The binder covers a largely hydrophobic surface of an SRPBCC domain-containing protein from Lewinellaceae, where strands meet helices and loops. It is a 71-residue minibinder that presents its own strands and a C-terminal helix to this site.

Target sequence, possibly a single domain of the protein: MENTVWEFQHAVTCQASCAQIWSFLTDVTNWERLEGTTVNWIRIYGPFDTGTNGETKMPGKMPQRWVIGPVEEERLMVIEVPLEGAVFYNRTELESLEEGKTRILRTMSLAGPNAAGMTDGMQAFEQNAPLGLAKMAREIEAKVAEERKNS

Starting binder: SDDSDDDDLVRLEKIIKIGDFIVFIFVTSNGNPIKVVFDSNGNTTAEDASDDLTERLEERADIFLFLFFFI

The predicted pose of the binder on its target:
């Protein structure tokens, strides 16, 4: 990725299969539920596939557009957030460790001609990102447990 | 201008989510902390900063707020 000026990786183990995690991640209503009242709505304008646009509306703010980048079913997705002269990338990769247990690897990065002027704030995200990923993993595990109960 | 160079050099030090609030801690070049709070009504409000600095910090916090959603 040209002009990448910041990159941060973190991972969590999730007690769910790649398929179960993928089903959760590709349903944007799950994103809304994780965010609670900090988000009014999240909308995707097409299938969860490369090139599809979406928007996130936070209270009091204009909607923020994002775009689905590369997608490989049950293995890899990238969400791209266009900024002014820069792009923020959220790459999620799934690796099966054993039956019902998956490693979720997230790589966040910032790139583009204007990215250098934004980097002095990115280090602050490194403390929060693992907590957010762990919260997501816990929520997936809870949903899987509920599905077993109803099967 | 004069001795106000520290208004031009701020960095985001920390992000704290407390319930429905997200608090951004910016630090000036002199090491002085400035809080910008996103509240449940959608207001992004800087505390204890000059008017010009407040506007700049609130705009910058909005960018980080959107990115925070993706982490």
């Amino acid at each position: 990725m040209e002009n990448t000026v910041w990159e941060f990786q973190h991972a969590v183990t999730c007690q769910a299969s790649c398929a179960q995690i993928w089903s959760f991640l590709t349903d944007v209503t799950n994103w809304e539920r994780l965010e609670g009242t900090t988000v009014n709505w999240i909308r995707i304008y097409g299938p969860f596939d490369t090139g599809t646009n979406g928007e996130t509306k936070m209270p009091g703010k204009m909607p923020q557009r994002w775009v689905i980048g590369p997608v490989e079913e049950e293995r890899l997705m990238v969400i791209e957030v266009p900024l002014e002269g820069a792009v923020f990338y959220n790459r999620t990769e799934l690796e099966s460790l054993e039956e019902g247990k998956t490693r979720i690897l997230r790589t966040m990065s910032l790139a583009g001609p204007n990215a250098a002027g934004m980097t002095d704030g990115m280090q602050a995200f490194e403390q929060n990102a693992p907590l957010g990923l762990a919260k997501m993993a816990r929520e997936i595990e809870a949903k899987v447990a509920e599905e077993r109960k109803n099967s | 201008s004069d001795d106000s160079d520290d208004d031009d050099l701020v960095r985001l030090e920390k992000i704290i989510k407390i319930g429905d609030f997200i608090v951004f801690i910016f630090v000036t070049s002199n090491g002085n902390p400035i809080k910008v709070v996103f509240d449940s009504n959608g207001n992004t409000t800087a505390e204890d900063a000059s008017d010009d600095l407040t506007e700049r910090l609130e705009e910058r916090a909005d960018i980080f707020l959107f990115l925070f959603f993706f982490i």

All structures and binding outcomes here are computational predictions, untested by experiment. Every mutation is in the binder, and each design is built from and compared with the working design, the best found up to that point.

## Design 1: positions 67 and 68

Leu67Ile with Phe68Tyr is predicted to bind better. In the binder's helix, Ile67 keeps target Leu83, Phe88 and Phe125 and trades Val81 for Met122, while Tyr68 adds Phe125 to its contact with Asn128. Closer packing around Phe125 may outweigh the loss of binder Arg60's salt bridge to target Asp120, though neither mutation can be credited alone. This becomes the working design.

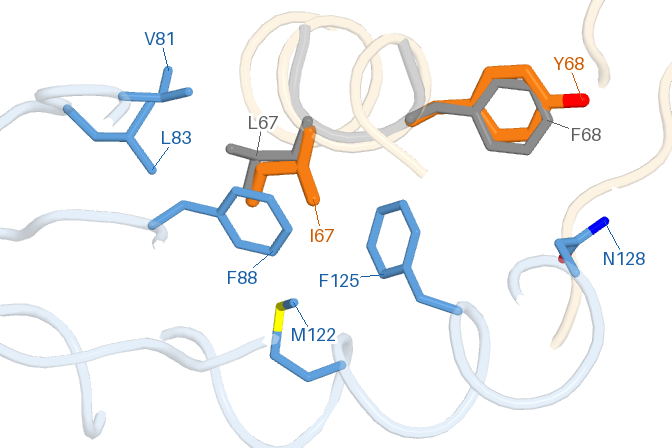
Leu67Ile and Phe68Tyr near target Phe88, Phe125 and Asn128, with old side chains gray, new ones orange and target residues blue. Throughout, dashed lines are the polar contacts of just the one model drawn; the discussion ignores those that don't recur across predictions.

## Design 2: position 71

Ile71Met leaves predicted binding about the same. The binder's last residue still touches target Met108, Phe125, Asn128 and Ala129, and an added backbone hydrogen bond to Arg106 brings no evident benefit. Ile71 stays.

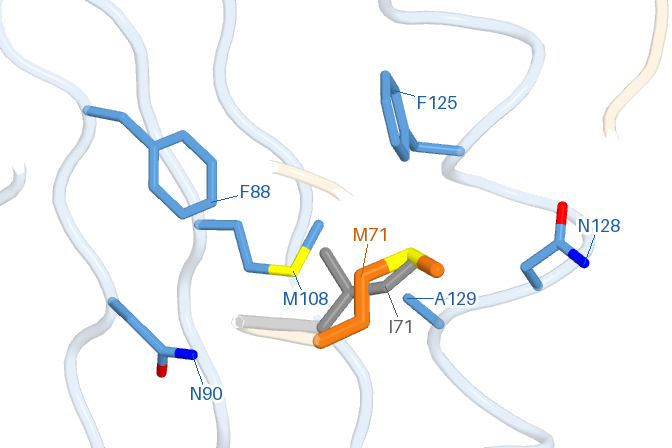
Ile71Met beside target Met108, Phe125 and Asn128.

## Design 3: positions 64, 65 and 69

Phe64Ile, Leu65Ser and Phe69Ile together make a far poorer predicted binder, with no reliable placement on the target. In the original helix, Phe64 meets target Gly121 and Phe125, Leu65 meets Met58 and Lys61, and Phe69 meets Glu35, Val39, Ile42 and Thr56. Shrinking all three probably removes too much hydrophobic surface.

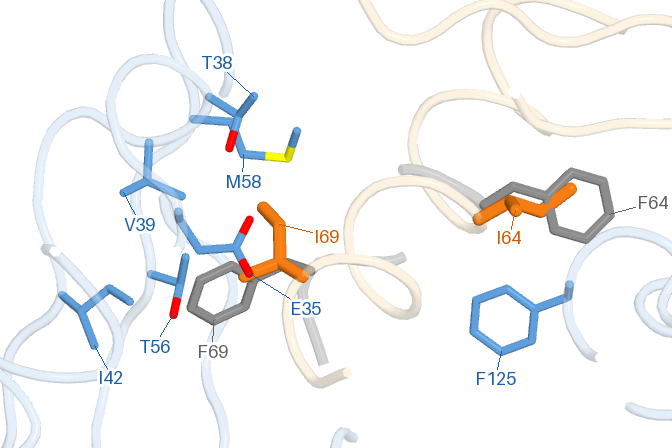
Phe69Ile and Phe64Ile with target Glu35, Val39 and Phe125.

## Design 4: position 71

With Ile71Val, the predicted effect is neutral. Valine reaches the same target residues, Met108, Phe125, Asn128 and Ala129, suggesting that this pocket accepts aliphatic side chains of several sizes. The working design is unchanged.

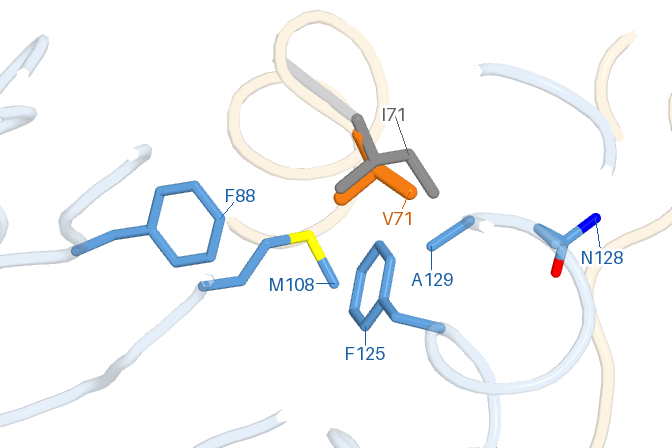
Ile71Val among target Met108, Phe125 and Ala129.

## Design 5: positions 64 and 65

The pair Phe64Trp and Leu65Val is much less likely to bind, by the model, and no convincing complex forms. Tryptophan may be too bulky against target Gly121 and Phe125, or valine, shorter and less suited to a helix, may serve poorly beside Met58.

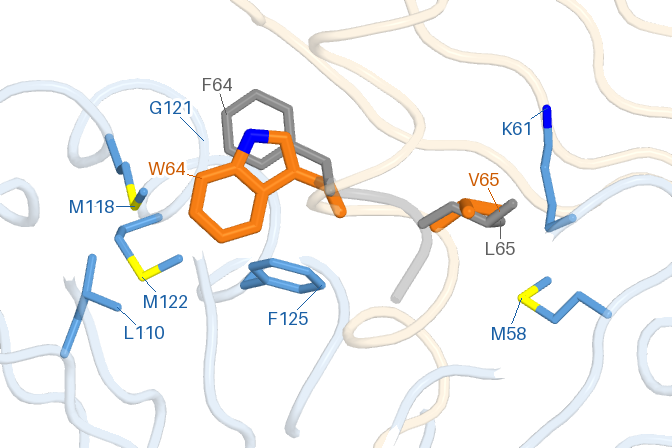
Phe64Trp and Leu65Val near target Met58, Gly121 and Phe125.

## Design 6: positions 20, 60 and 70

Combining Asp20Ser, Arg60Trp and Phe70Ala is predicted to weaken binding greatly, leaving the binder's position uncertain. Loop residue Asp20 normally hydrogen-bonds to target Thr37, and Arg60 to the backbone of target Gly117. Binder Phe70 fills a pocket of target Trp66, Ile79, Val81 and Phe88. Emptying it is a plausible cause, but the polar losses may also matter.

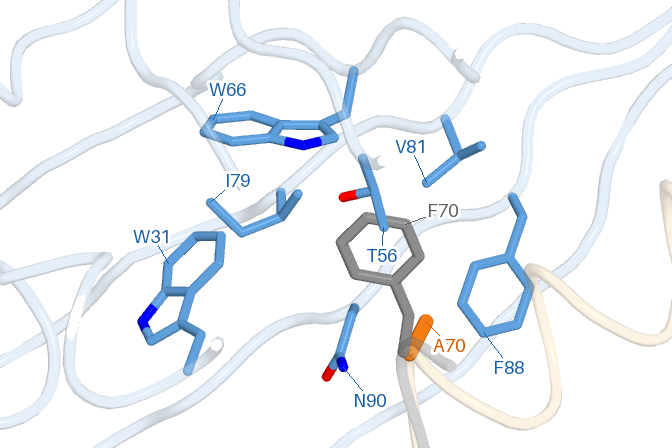
Phe70Ala facing target Trp66, Ile79, Val81 and Phe88.

## Design 7: positions 64 and 70

Phe64Ala with Phe70Ile is predicted to bind far worse, and the model cannot dock it with confidence. The helix loses both its ring against target Gly121 and Phe125 and its ring beside target Trp66. Smaller aliphatic groups probably leave these sites underfilled.

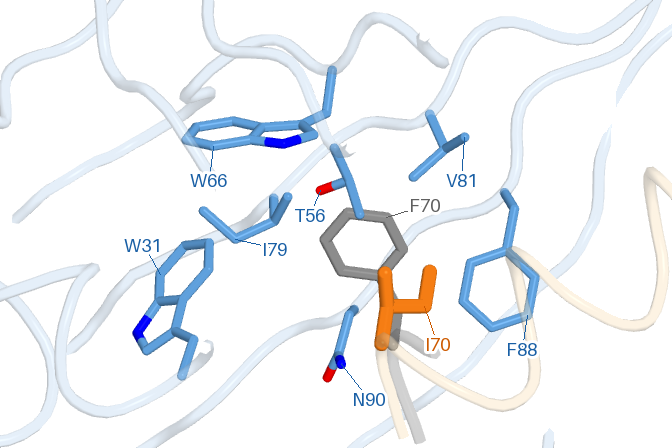
Phe70Ile beside target Trp66, Val81 and Phe88.

## Design 8: position 66

Phe66Ile gives a better predicted binder. This helix position keeps target Gln64 and exchanges Met58 for Leu83. Elsewhere, binder Arg60 regains its salt bridge to target Asp120 and binder Ile71 reaches target Phe88, although Tyr68 leaves target Asn128. The compact side chain may let the helix settle more comfortably against the target's strands. The mutation is carried forward.

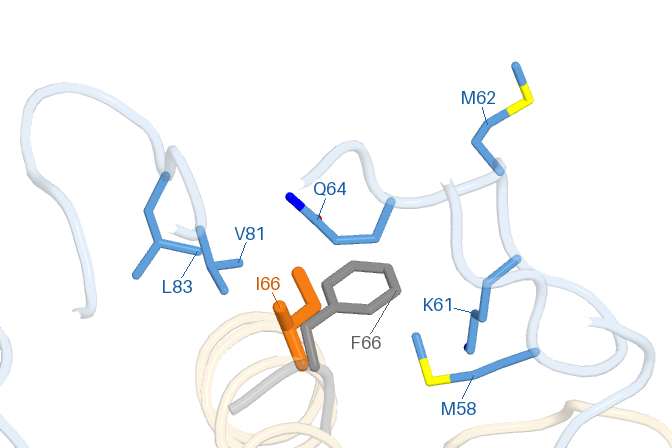
Phe66Ile near target Met58, Gln64 and Leu83.

## Design 9: position 64

Phe64Tyr makes no appreciable difference to predicted binding. The ring keeps target Met122 and Phe125 and adds Gly121, but binder Arg60 loses its salt bridge and binder Gly42 its backbone hydrogen bond to target Lys61. Gains and losses may cancel, and Phe64 is retained.

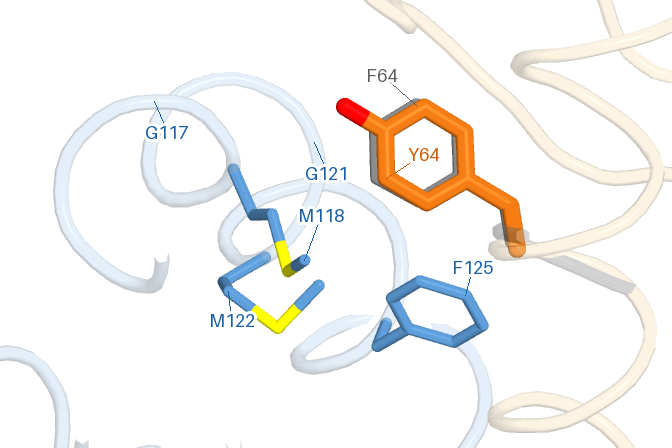
Phe64Tyr against target Gly121, Met122 and Phe125.

## Design 10: positions 38 and 66

For Phe38Lys with Ile66Phe, the predicted effect is strongly negative, and no dependable pose emerges. Binder Phe38, on the third strand, lies against target Pro59 and Lys61, so lysine would put like charges together. Phenylalanine at 66 is compatible with docking in earlier designs, which casts suspicion on Lys38 without isolating it.

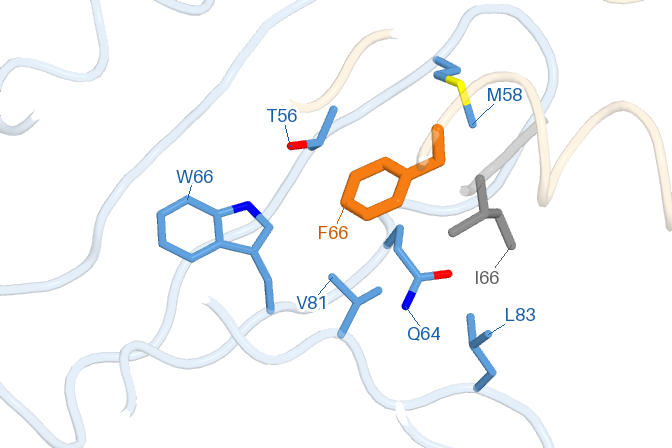
Ile66Phe near target Met58, Gln64 and Leu83.

## Design 11: positions 17, 65 and 66

Lys17Met, Leu65Phe and Ile66Phe are together predicted to bind much worse, without a well-defined complex. Lys17, on the binder's first strand, only grazes target Glu35 and Thr38. Leu65 rests on target Met58 and Ile66 on Gln64 and Leu83, so adjacent rings in their place could crowd this part of the site.

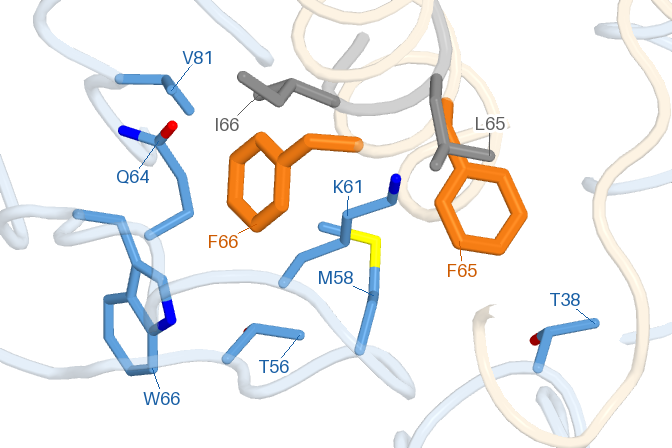
Ile66Phe and Leu65Phe around target Met58, Lys61 and Gln64.

## Design 12: position 42

Gly42Pro alone makes the binder far less likely to bind, by the model, which finds no trustworthy pose. Gly42, in the fourth strand, forms a backbone hydrogen bond to target Lys61. Designs can lose that bond without penalty, as Phe64Tyr shows, so proline's rigid ring more likely distorts the strand or crowds the target loop.

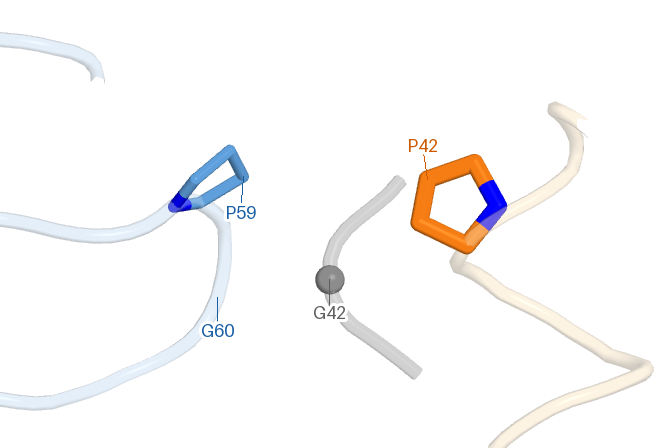
Gly42Pro, laid onto the earlier design's pose, beside target Pro59 and Gly60.

## Design 13: positions 13 and 64

Glu13Lys with Phe64Tyr is predicted to bind about as well as the working design. Strand position 13 only brushes target Ala124 with either charge. Tyr64 hydrogen-bonds to the backbone of target Met118 and Gly121, but the Arg60 salt bridge again disappears. Neither mutation is kept.

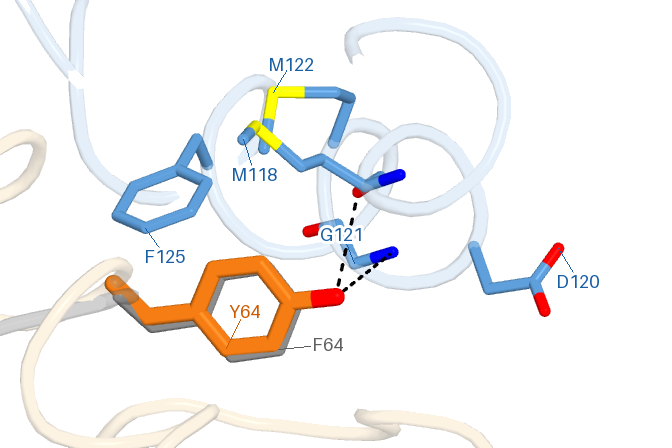
Phe64Tyr with target Met118, Gly121 and Phe125.

## Design 14: position 71

Ile71Met, now alongside Ile66, again has a neutral predicted effect. Methionine gains the backbone hydrogen bond to target Arg106 but gives up Phe88, and binder Ile67 loses target Met122. The exchange appears even, and the working design stands.

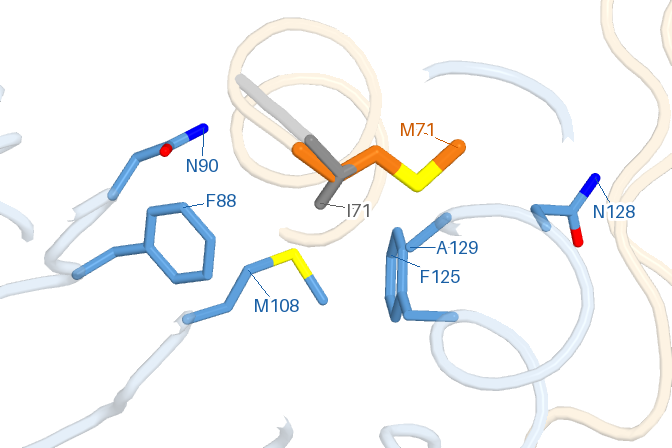
Ile71Met near target Phe88, Met108 and Phe125.

## Design 15: positions 42, 43 and 65

Gly42Ser, Asn43Gln and Leu65Tyr yield a much poorer predicted binder that the model cannot place reliably. Gly42 bonds to target Lys61, its strand neighbor Asn43 skims the same residue, and Leu65 touches Met58. All three side chains grow, perhaps more than this target loop can accommodate.

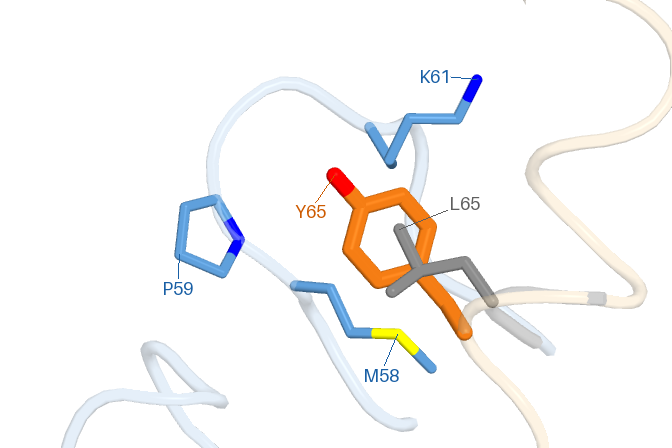
Leu65Tyr beside target Met58, Pro59 and Lys61.

## Design 16: positions 57, 70 and 71

Leu57Ile, Phe70His and Ile71Met together are predicted to strengthen binding. Helix position 57 has no lasting target contact before or after. His70 keeps target Trp66, Val81 and Phe88 and the backbone bond to Asn90, loses Ile79, and gains Gln64 and a hydrogen bond to Thr56. Met71 also bonds to target Asn90 through the backbone.

Histidine offers a flat ring with polar atoms, which may suit a pocket with a polar rim. Since Ile71Met alone is neutral, His70 is an attractive explanation, though no design isolates it. All three mutations enter the working design.

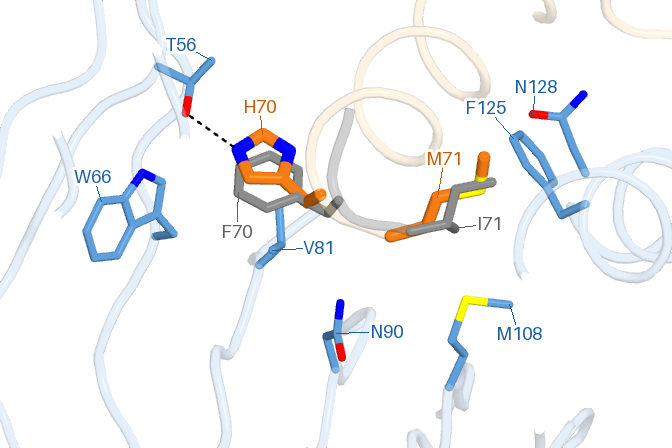
Ile71Met and Phe70His with target Thr56, Trp66, Asn90 and Met108.

## Design 17: positions 59 and 64

Predicted binding holds level with Glu59Lys and Phe64Tyr. Helix position 59 makes no persistent contact with either charge. Tyr64 hydrogen-bonds to target Asp120 and the backbone of Met118 and Gly121, perhaps only repaying the cost of taking its hydroxyl out of water. The pair is set aside.

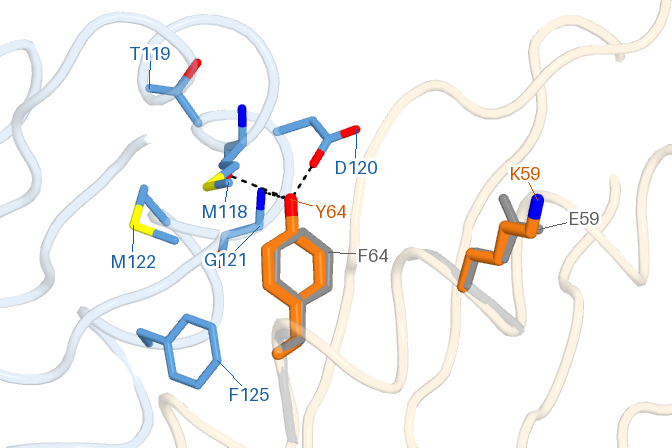
Phe64Tyr and Glu59Lys, shown with target Met118, Asp120 and Gly121.

## Design 18: position 32

Asn32Arg is neither more nor less likely to bind, by the model. Neither side chain at this third-strand position engages the target, consistent with the lack of effect. Asn32 remains.

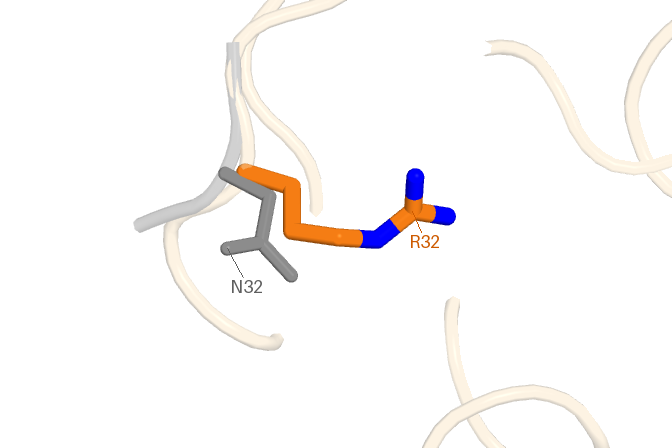
Asn32Arg, with no target residue close enough to be drawn.

## Design 19: positions 12, 56 and 69

Leu12Pro, Arg56Thr and Phe69Ala are predicted to weaken binding severely, and no credible pose remains. Leu12, on the first strand, lies against target Gly121, Ala124 and Phe125 and shares a main-chain hydrogen bond with Asp120, all of which proline could disrupt. Alanine removes the Phe69 ring from target Glu35, Thr38 and Met58. Either could explain the result, whereas binder Arg56 has no regular target partner.

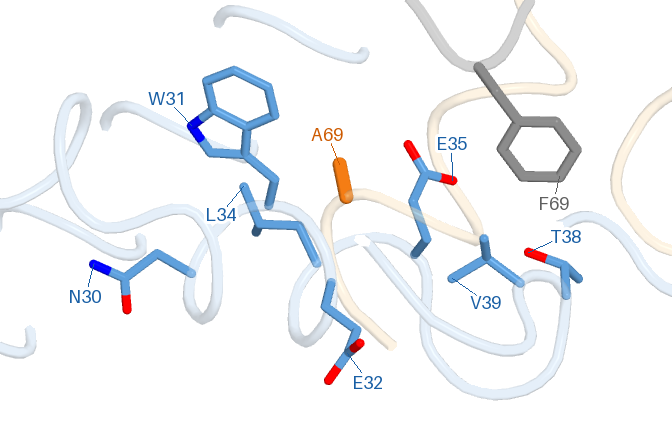
Phe69Ala, laid onto the earlier design's pose, near target Glu35 and Thr38.

## What the target asks of a binder

Design 16 is the best overall, carrying Leu57Ile, Phe66Ile, Leu67Ile, Phe68Tyr, Phe70His and Ile71Met. It is predicted to bind far better than the starting design, with a confidently modelled interface.

Final binder: SDDSDDDDLVRLEKIIKIGDFIVFIFVTSNGNPIKVVFDSNGNTTAEDASDDLTERIEERADIFLIIYFHM

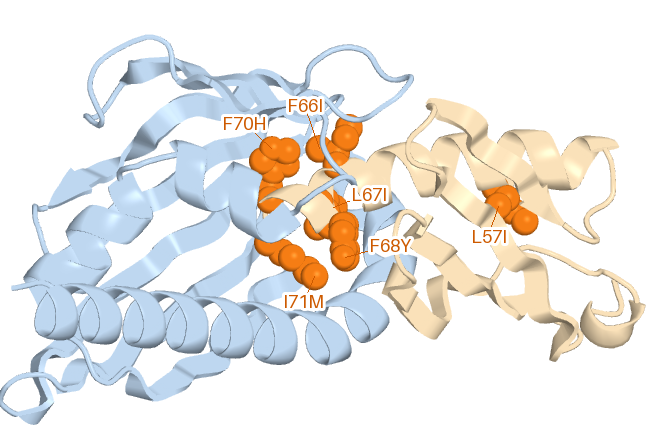
The final complex, with the target pale blue, the binder pale orange and side chains that differ from the start as orange spheres.

The predictions favor an interface carried by the end of the binder's helix. Position 64 suits phenylalanine or tyrosine against target Gly121 and Phe125. Isoleucine is preferred to phenylalanine at 66, and it also serves at 67, both touching target Leu83. Position 70 appears to need a ring beside target Trp66, with histidine also reaching Thr56. Position 71 accepts isoleucine, valine or methionine against target Met108 and Phe125. Leu65 and Phe69 are best retained, although they are only ever mutated alongside other positions.

In the binder's strands, Leu12 and Ile15 cover target Ala124 and Phe125, and Phe38 meets target Lys61. Polar contacts border this core: binder Asp20 with target Thr37, Arg60 with target Asp120, and Thr44 and Asp62 with target Lys61. Charge changes at binder positions 13, 32 and 59 offer no predicted gain, and extra hydrogen bonds do not reliably help. The predictions argue against proline at 42 and, less directly, against proline at 12, positive charge at 38, bulky rings at 65 and stripping the rings from 64, 69 and 70.